# Substitutions in a minibinder against a SLAP domain-containing protein

The target is a SLAP domain-containing protein from Bacillaceae, possibly a single domain of it. Its binding site combines helices, strands and loops, with hydrophobic side chains among charged and polar ones.

Target sequence: MSAIHFHPVWDQQLTEKEKESYIQEAQTLVIPEESFTVSPIMTKYKRNGGLVATVFLHNGFPYPLHLHKLSVRITNQHKETIAQGDFSSSLEINPMSSQPWSFVFSKQMVNLTNADLTYIAIAVSEDV

Starting binder, 64 residues long: MKNYSMKESLKAKEEIRKFFKKVGPDADEDYRDVALAGDEDVLDKMISLFNEDPEKALKFVESV

Modelled complex:
């Protein structure tokens, strides 16, 4: 059972096929209870040398989760930092649900160019 | 004090996207990456630059 919710900008920008794809992918996931967790969906290098990371944000709490400032770090299979940065996002994630989201790293935020993106870890934490 | 509604913000972003689509598929991809990232500071700057001069918004989004 995977509840998924689209931010209004995503709802406007995505085609129905893209929404269905995210819904299907979320249905294969279990939201860990009593935690905020992240699952990678897609990561790509941009033509300008930056990087885009798209993830599911999972709210495993029984109450809405409010996020404002997020620190994001992407590492490869050798624990080397591929990209990192801080992001200002005003998000509300419904209880016991998932929400897809994207982070755009500028070229200056990318530590490794042309790294293998097959086996990456994405760590997201909220700054105060 | 300025009060932007979500509906007004979405409408402004849709008009800006039409411009990026006319420029070409690479520009549309750049716009979509920024829009879906939802960074309020970046989006506000993109909108402000577009209202000033659409070419400035294009160059800014390209650099993000």
């Amino acid at each position: 059972m995977s509840a998924i919710h689209f931010h209004p900008v995503w709802d406007q920008q995505l085609t129905e096929k893209e929404k269905e794809s995210y819904i299907q992918e979320a249905q294969t996931l279990v939201i860990p209870e009593e935690s905020f967790t992240v699952s990678p969906i897609m990561t790509k290098y941009k033509r300008n040398g930056g990087l885009v990371a798209t993830v599911f944000l999972h709210n495993g709490f029984p109450y809405p989760l409010h996020l404002h400032k997020l620190s994001v770090r992407i590492t490869n299979q050798h624990k080397e930092t591929i990209a990192q940065g801080d992001f200002s996002s005003s998000l509300e994630i419904n209880p016991m649900s998932s929400q897809p989201w994207s982070f755009v790293f500028s070229k200056q935020m990318v530590n490794l160019t042309n790294a293998d993106l097959t086996y990456i870890a994405i760590a997201v934490s909220e700054d105060v | 004090m300025k009060n932007y509604s979500m509906k007004e913000s979405l409408k402004a972003k849709e008009e800006i996207r039409k411009f990026f689509k006319k420029v070409g598929p690479d520009a549309d991809e750049d716009y979509r990456d920024v829009a879906l990232a939802g960074d309020e500071d970046v989006l506000d700057k993109m909108i402000s630059l577009f209202n000033e001069d659409p070419e400035k918004a294009l160059k800014f989004v390209e650099s993000v």

At the start, the binder's first helix meets target Val9, Gln12 and Gln13. Its second helix rests on target Trp10, Leu14 and Val104 and forms salt bridges with target Glu18, Lys44 and Arg47. Each round alters the reference, meaning the best design so far. Every structure and outcome here is computed rather than measured.

## Alanine 35 to valine

Does predicted binding rise after changing alanine 35 to valine? Yes, it rises, and this design becomes the reference. In the binder's second helix, Ala35 only grazes target Val9, whereas Val35 packs against target Gln13. The branched side chain probably covers surface that a lone methyl group cannot reach.

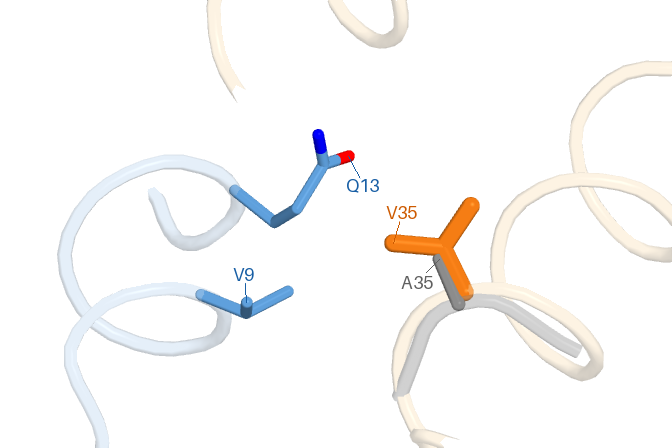
Alanine 35 (gray) to valine (orange), with target Val9 and Gln13 in blue. Only one of the repeated predictions is pictured each time, with dashes for its possible hydrogen bonds; the discussion ignores those that don't recur across predictions.

## Alanine 37 to leucine

Is alanine 37 to leucine deleterious to binding? Yes, it is predicted to be, so alanine stays. Both side chains reach from the second helix to target Val104, but with leucine, binder Arg17 and Leu36 lose their contacts with target Gln13. The added bulk may nudge the binder out of position.

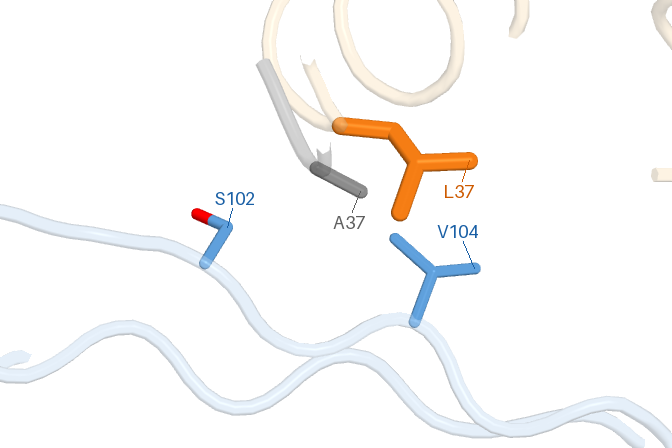
Alanine 37 to leucine, with target Ser102 and Val104.

## Methionine 6 to valine, glutamate 29 to lysine, alanine 37 to isoleucine

Is there any benefit from combining methionine 6 to valine, glutamate 29 to lysine and alanine 37 to isoleucine? None. The set is a large predicted liability and is dropped.

In the reference, binder Met6 has no lasting contact, Glu29 pairs with target Lys44, and Ala37 touches target Val104. The variant cannot be placed reliably on the target. Charge repulsion at 29 and crowding at 37 are plausible causes, but no single substitution can be blamed.

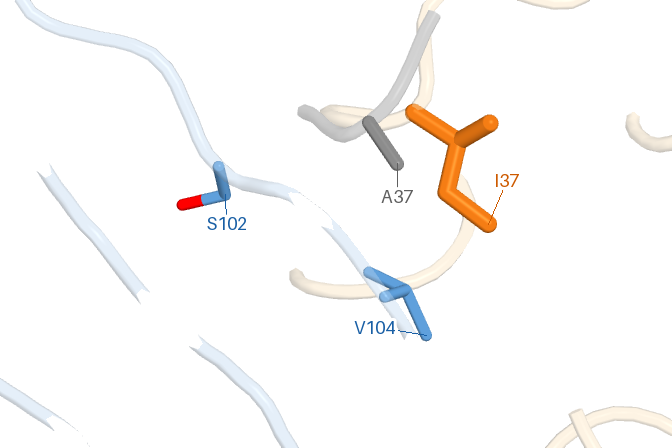
Alanine 37 to isoleucine, with target Ser102 and Val104.

## Lysine 13 to glutamine

In what direction, if any, does lysine 13 to glutamine move binding? Sharply upward in the prediction, giving a new reference. Binder Lys13, in the first helix, has no stable partner, while the glutamine lies against target Val9. Binder Leu10 also gains target Pro8, although Leu36 loses target Leu14. A neutral amide may settle beside a hydrophobic valine more easily than a charged lysine can.

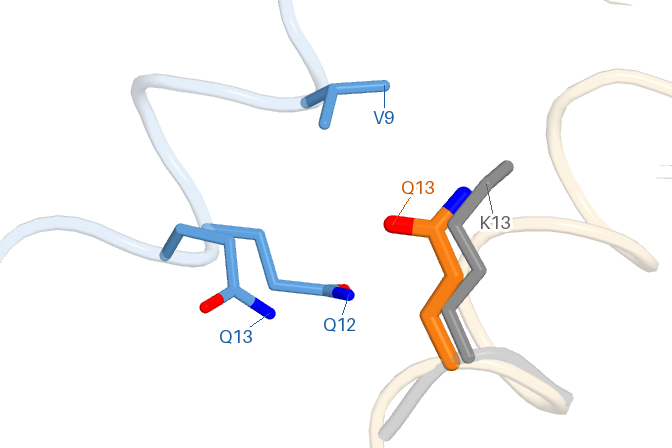
Binder lysine 13 to glutamine, with target Val9, Gln12 and Gln13.

## Arginine 17 to lysine

Does binding rise with arginine 17 to lysine? No, predicted binding stays about flat, and arginine remains. From the first helix, Arg17 hydrogen-bonds to target Gln13, which lysine only brushes. That bond appears to contribute little.

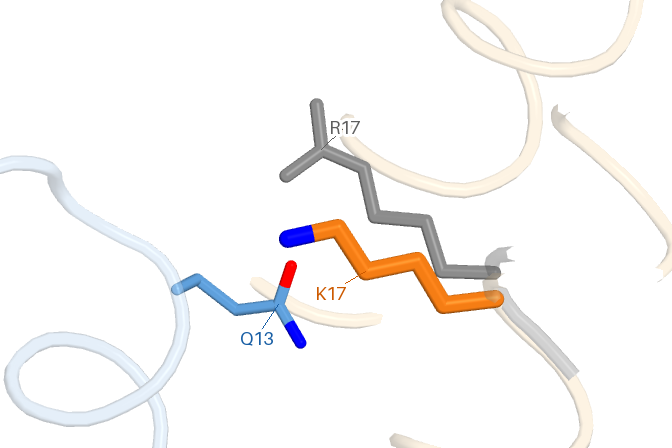
Arginine 17 to lysine, with target Gln13.

## Glutamate 29 to glutamine

Does glutamate 29 to glutamine harm binding? No, it is computed to be roughly neutral, and the reference stands. The second helix's salt bridge from this position to target Lys44 fades to a light touch. Meanwhile, binder Leu36 regains target Leu14, and binder Ala37 gains a backbone hydrogen bond with target Trp101. These gains may offset the loss.

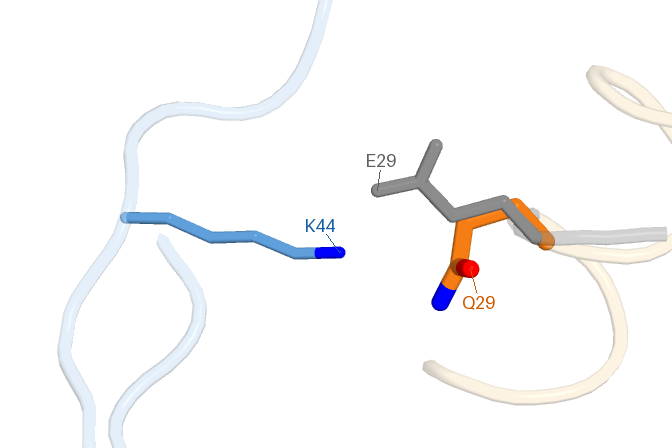
Glutamate 29 to glutamine, with target Lys44.

## Alanine 27 to glutamate

Does alanine 27 to glutamate bring any benefit? Neither benefit nor harm is predicted, so it is not kept. Either residue at this second-helix position merely skims target Arg47. An opposite charge nearby does not guarantee a salt bridge.

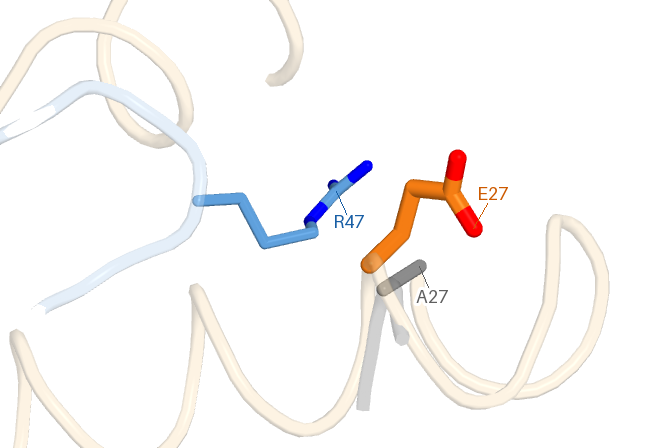
Alanine 27 to glutamate, with target Arg47.

## Leucine 36 to threonine

Which way, if any, does leucine 36 to threonine shift binding? Downward, as modelled, so leucine stays. In the second helix, threonine preserves the packing and backbone hydrogen bond with target Trp10 but loses target Gln13. Binder Val35 picks up target Val9, apparently too little to compensate for the shorter, more polar side chain.

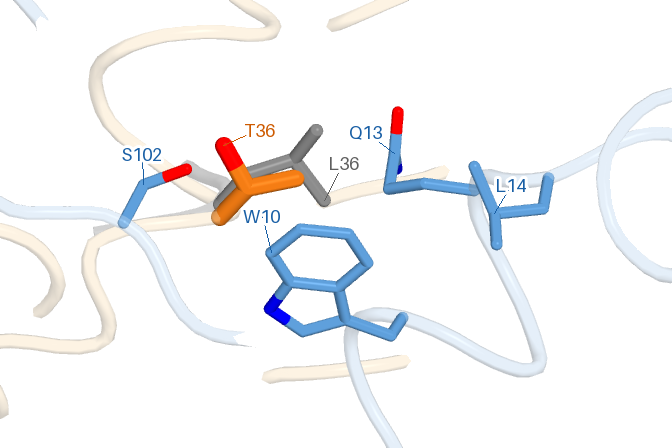
Leucine 36 to threonine, with target Trp10, Gln13, Leu14 and Ser102.

## Valine 64 to methionine

Does binding increase after valine 64 to methionine? No, it is expected to hold about level, and valine is retained. Both versions of the binder's terminal residue make backbone hydrogen bonds with target Lys46 and Asn48, which probably depend little on the side chain.

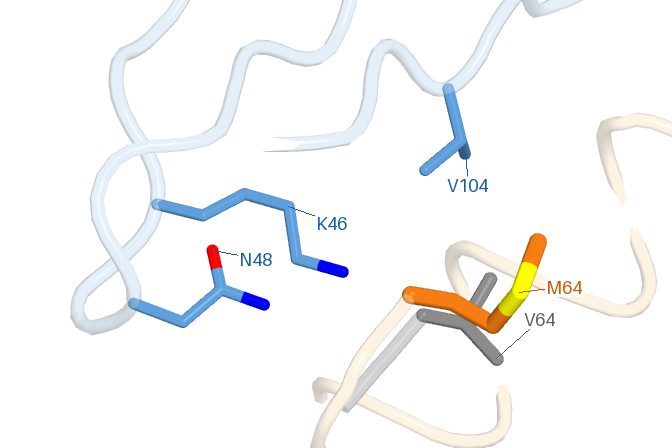
Valine 64 to methionine, with target Lys46, Asn48 and Val104.

## Arginine 32 to phenylalanine

Is arginine 32 to phenylalanine deleterious? Yes, predicted binding weakens, and arginine stays. Arg32 in the second helix forms a salt bridge with target Glu18. Phenylalanine instead leans on target Gln13 and Leu14, while binder Tyr31 gains a hydrogen bond to the former and Leu36 contacts the latter. The charge pair seems worth more than these additions together.

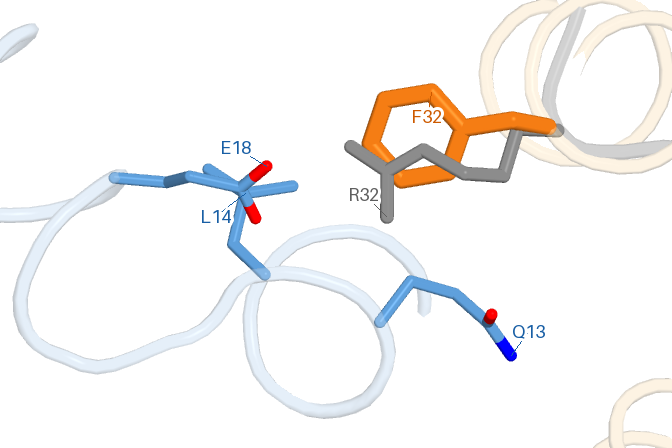
Arginine 32 to phenylalanine, with target Gln13, Leu14 and Glu18.

## Leucine 36 to alanine

Is anything gained from leucine 36 to alanine? Nothing. It is a predicted liability and is set aside. Like threonine, alanine holds on to target Trp10 and loses target Gln13. Since a polar and a nonpolar replacement both fall short, leucine's reach is probably what matters.

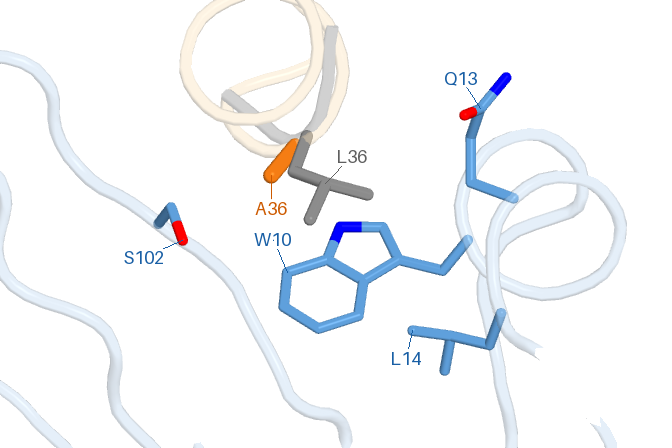
Leucine 36 to alanine, with target Trp10, Gln13, Leu14 and Ser102.

## Glycine 38 to methionine

Where, if anywhere, does glycine 38 to methionine take binding? Downward in the computation, so glycine remains. In the loop after the second helix, Gly38 hardly meets target Ser89 and Trp101. Methionine packs against target His7, Val9 and Trp101, and binder Met6 also reaches that histidine. These added contacts do not explain the decline, though the loop may need glycine's backbone freedom.

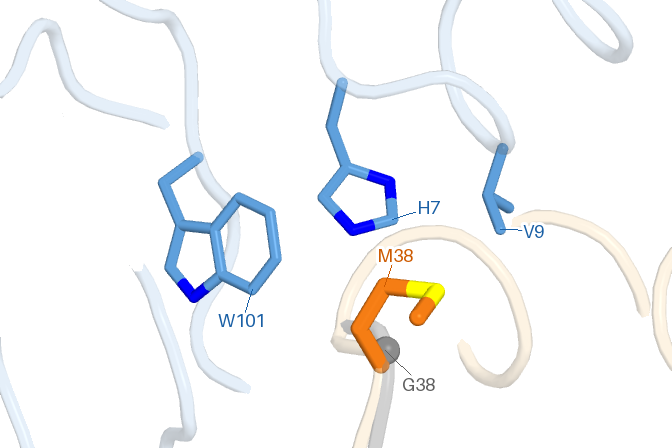
Glycine 38 to methionine, with target His7, Val9 and Trp101.

## Serine 5 to threonine, serine 9 to threonine, glutamate 40 to aspartate

Does binding rise with serine 5 to threonine, serine 9 to threonine and glutamate 40 to aspartate together? No, the prediction is about flat, and the reference is unchanged. Binder positions 5, in a loop, and 9, in the first helix, have no steady contact before or after. In the third helix, Asp40 makes a backbone-to-backbone hydrogen bond with target Ser88 that Glu40 lacks. Binder Met6 and Leu36 add packing against target Pro8 and Leu14, respectively, without evident advantage.

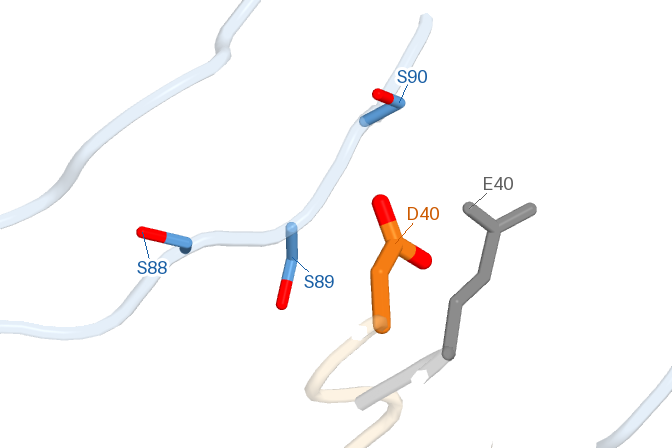
Glutamate 40 to aspartate, with target Ser88, Ser89 and Ser90.

## Serine 63 to asparagine

Is serine 63 to asparagine damaging? No, it is modelled as about neutral, and serine stays. Both residues, in the fourth helix, make only glancing contact with target Asn48. Binder Leu36 recovers target Leu14, apparently to little effect.

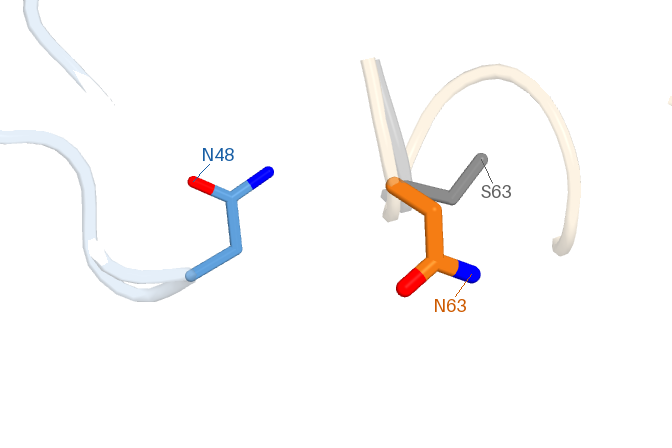
Serine 63 to asparagine, with target Asn48.

## Alanine 37 to lysine

Is there any benefit from alanine 37 to lysine? None. It lowers predicted binding and is discarded. Lysine still touches target Val104, but binder Leu10 and Glu14 lose their packing against target Pro8 and Gln12, respectively. As with leucine, a larger residue here seems to disturb contacts elsewhere.

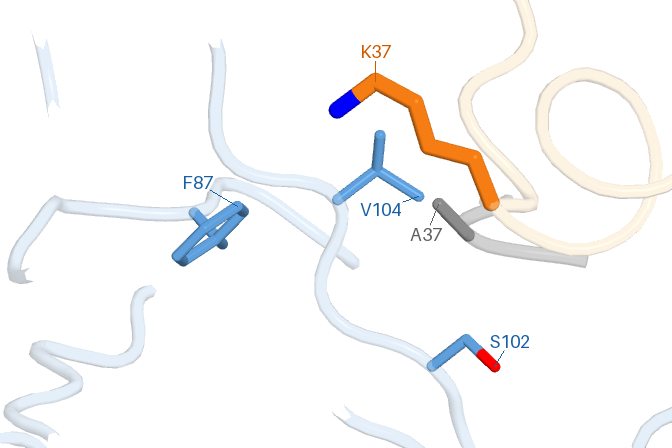
Alanine 37 to lysine, with target Phe87, Ser102 and Val104.

## Serine 9 to threonine, alanine 37 to glycine, glutamate 40 to aspartate

In what direction, if any, do serine 9 to threonine, alanine 37 to glycine and glutamate 40 to aspartate move binding? Upward, by prediction, and all three enter the reference.

Binder position 9 still has no steady contact. Gly37 replaces alanine's packing against target Val104 with a hydrogen bond between the backbones. Asp40, unlike the unengaged glutamate, bonds to the backbone of target Ser88 and Ser90 and packs against Ser88 and Ser89. Binder Met6 and Leu36 gain target Pro8 and Leu14, and binder Glu14 hydrogen-bonds to target Gln12.

Removing the methyl group plausibly lets the backbones approach. Still, the earlier neutral round with Thr9 and Asp40 also carries Thr5, so glycine's share is not isolated.

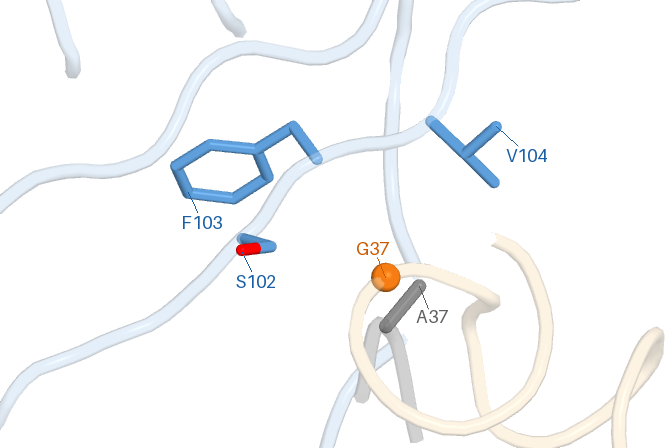
Alanine 37 to glycine, with target Ser102, Phe103 and Val104.

## The resulting design and what the target wants

The best design carries serine 9 to threonine, lysine 13 to glutamine, alanine 35 to valine, alanine 37 to glycine and glutamate 40 to aspartate. It is predicted to bind far better than the start, with a confidently modelled interface.

Final sequence: MKNYSMKETLKAQEEIRKFFKKVGPDADEDYRDVVLGGDDDVLDKMISLFNEDPEKALKFVESV

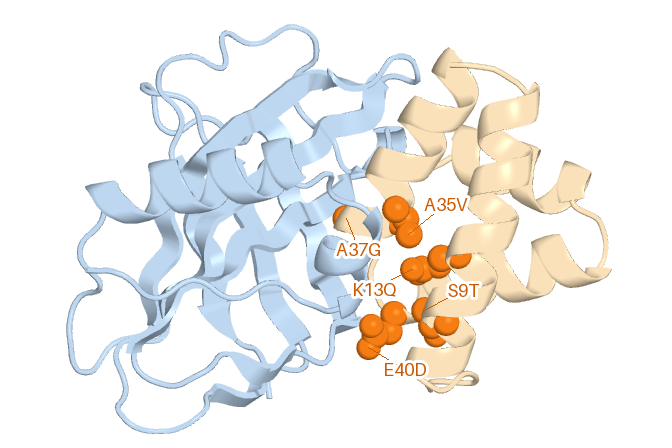
The final complex, with the target pale blue, the binder pale orange and side chains that differ from the start as orange spheres.

The predictions favor a second helix with Val35 against target Gln13, the long hydrophobic Leu36 against target Trp10 and Gln13, and positively charged Arg32 paired with target Glu18. In the first helix, they favor neutral glutamine at 13, joining Leu10 on target Val9. They also favor a very small residue at binder position 37, with Gly37 and Asp40 in combination bonding to the target's backbone.

Acidic binder residues face target Lys44 and Arg47, although the charge at 29 appears dispensable, and binder positions 17, 27, 63 and 64 tolerate the replacements tried. The predictions disfavor bulk at 37 or 38, a shorter side chain at 36, and trading the salt bridge at 32 for aromatic packing.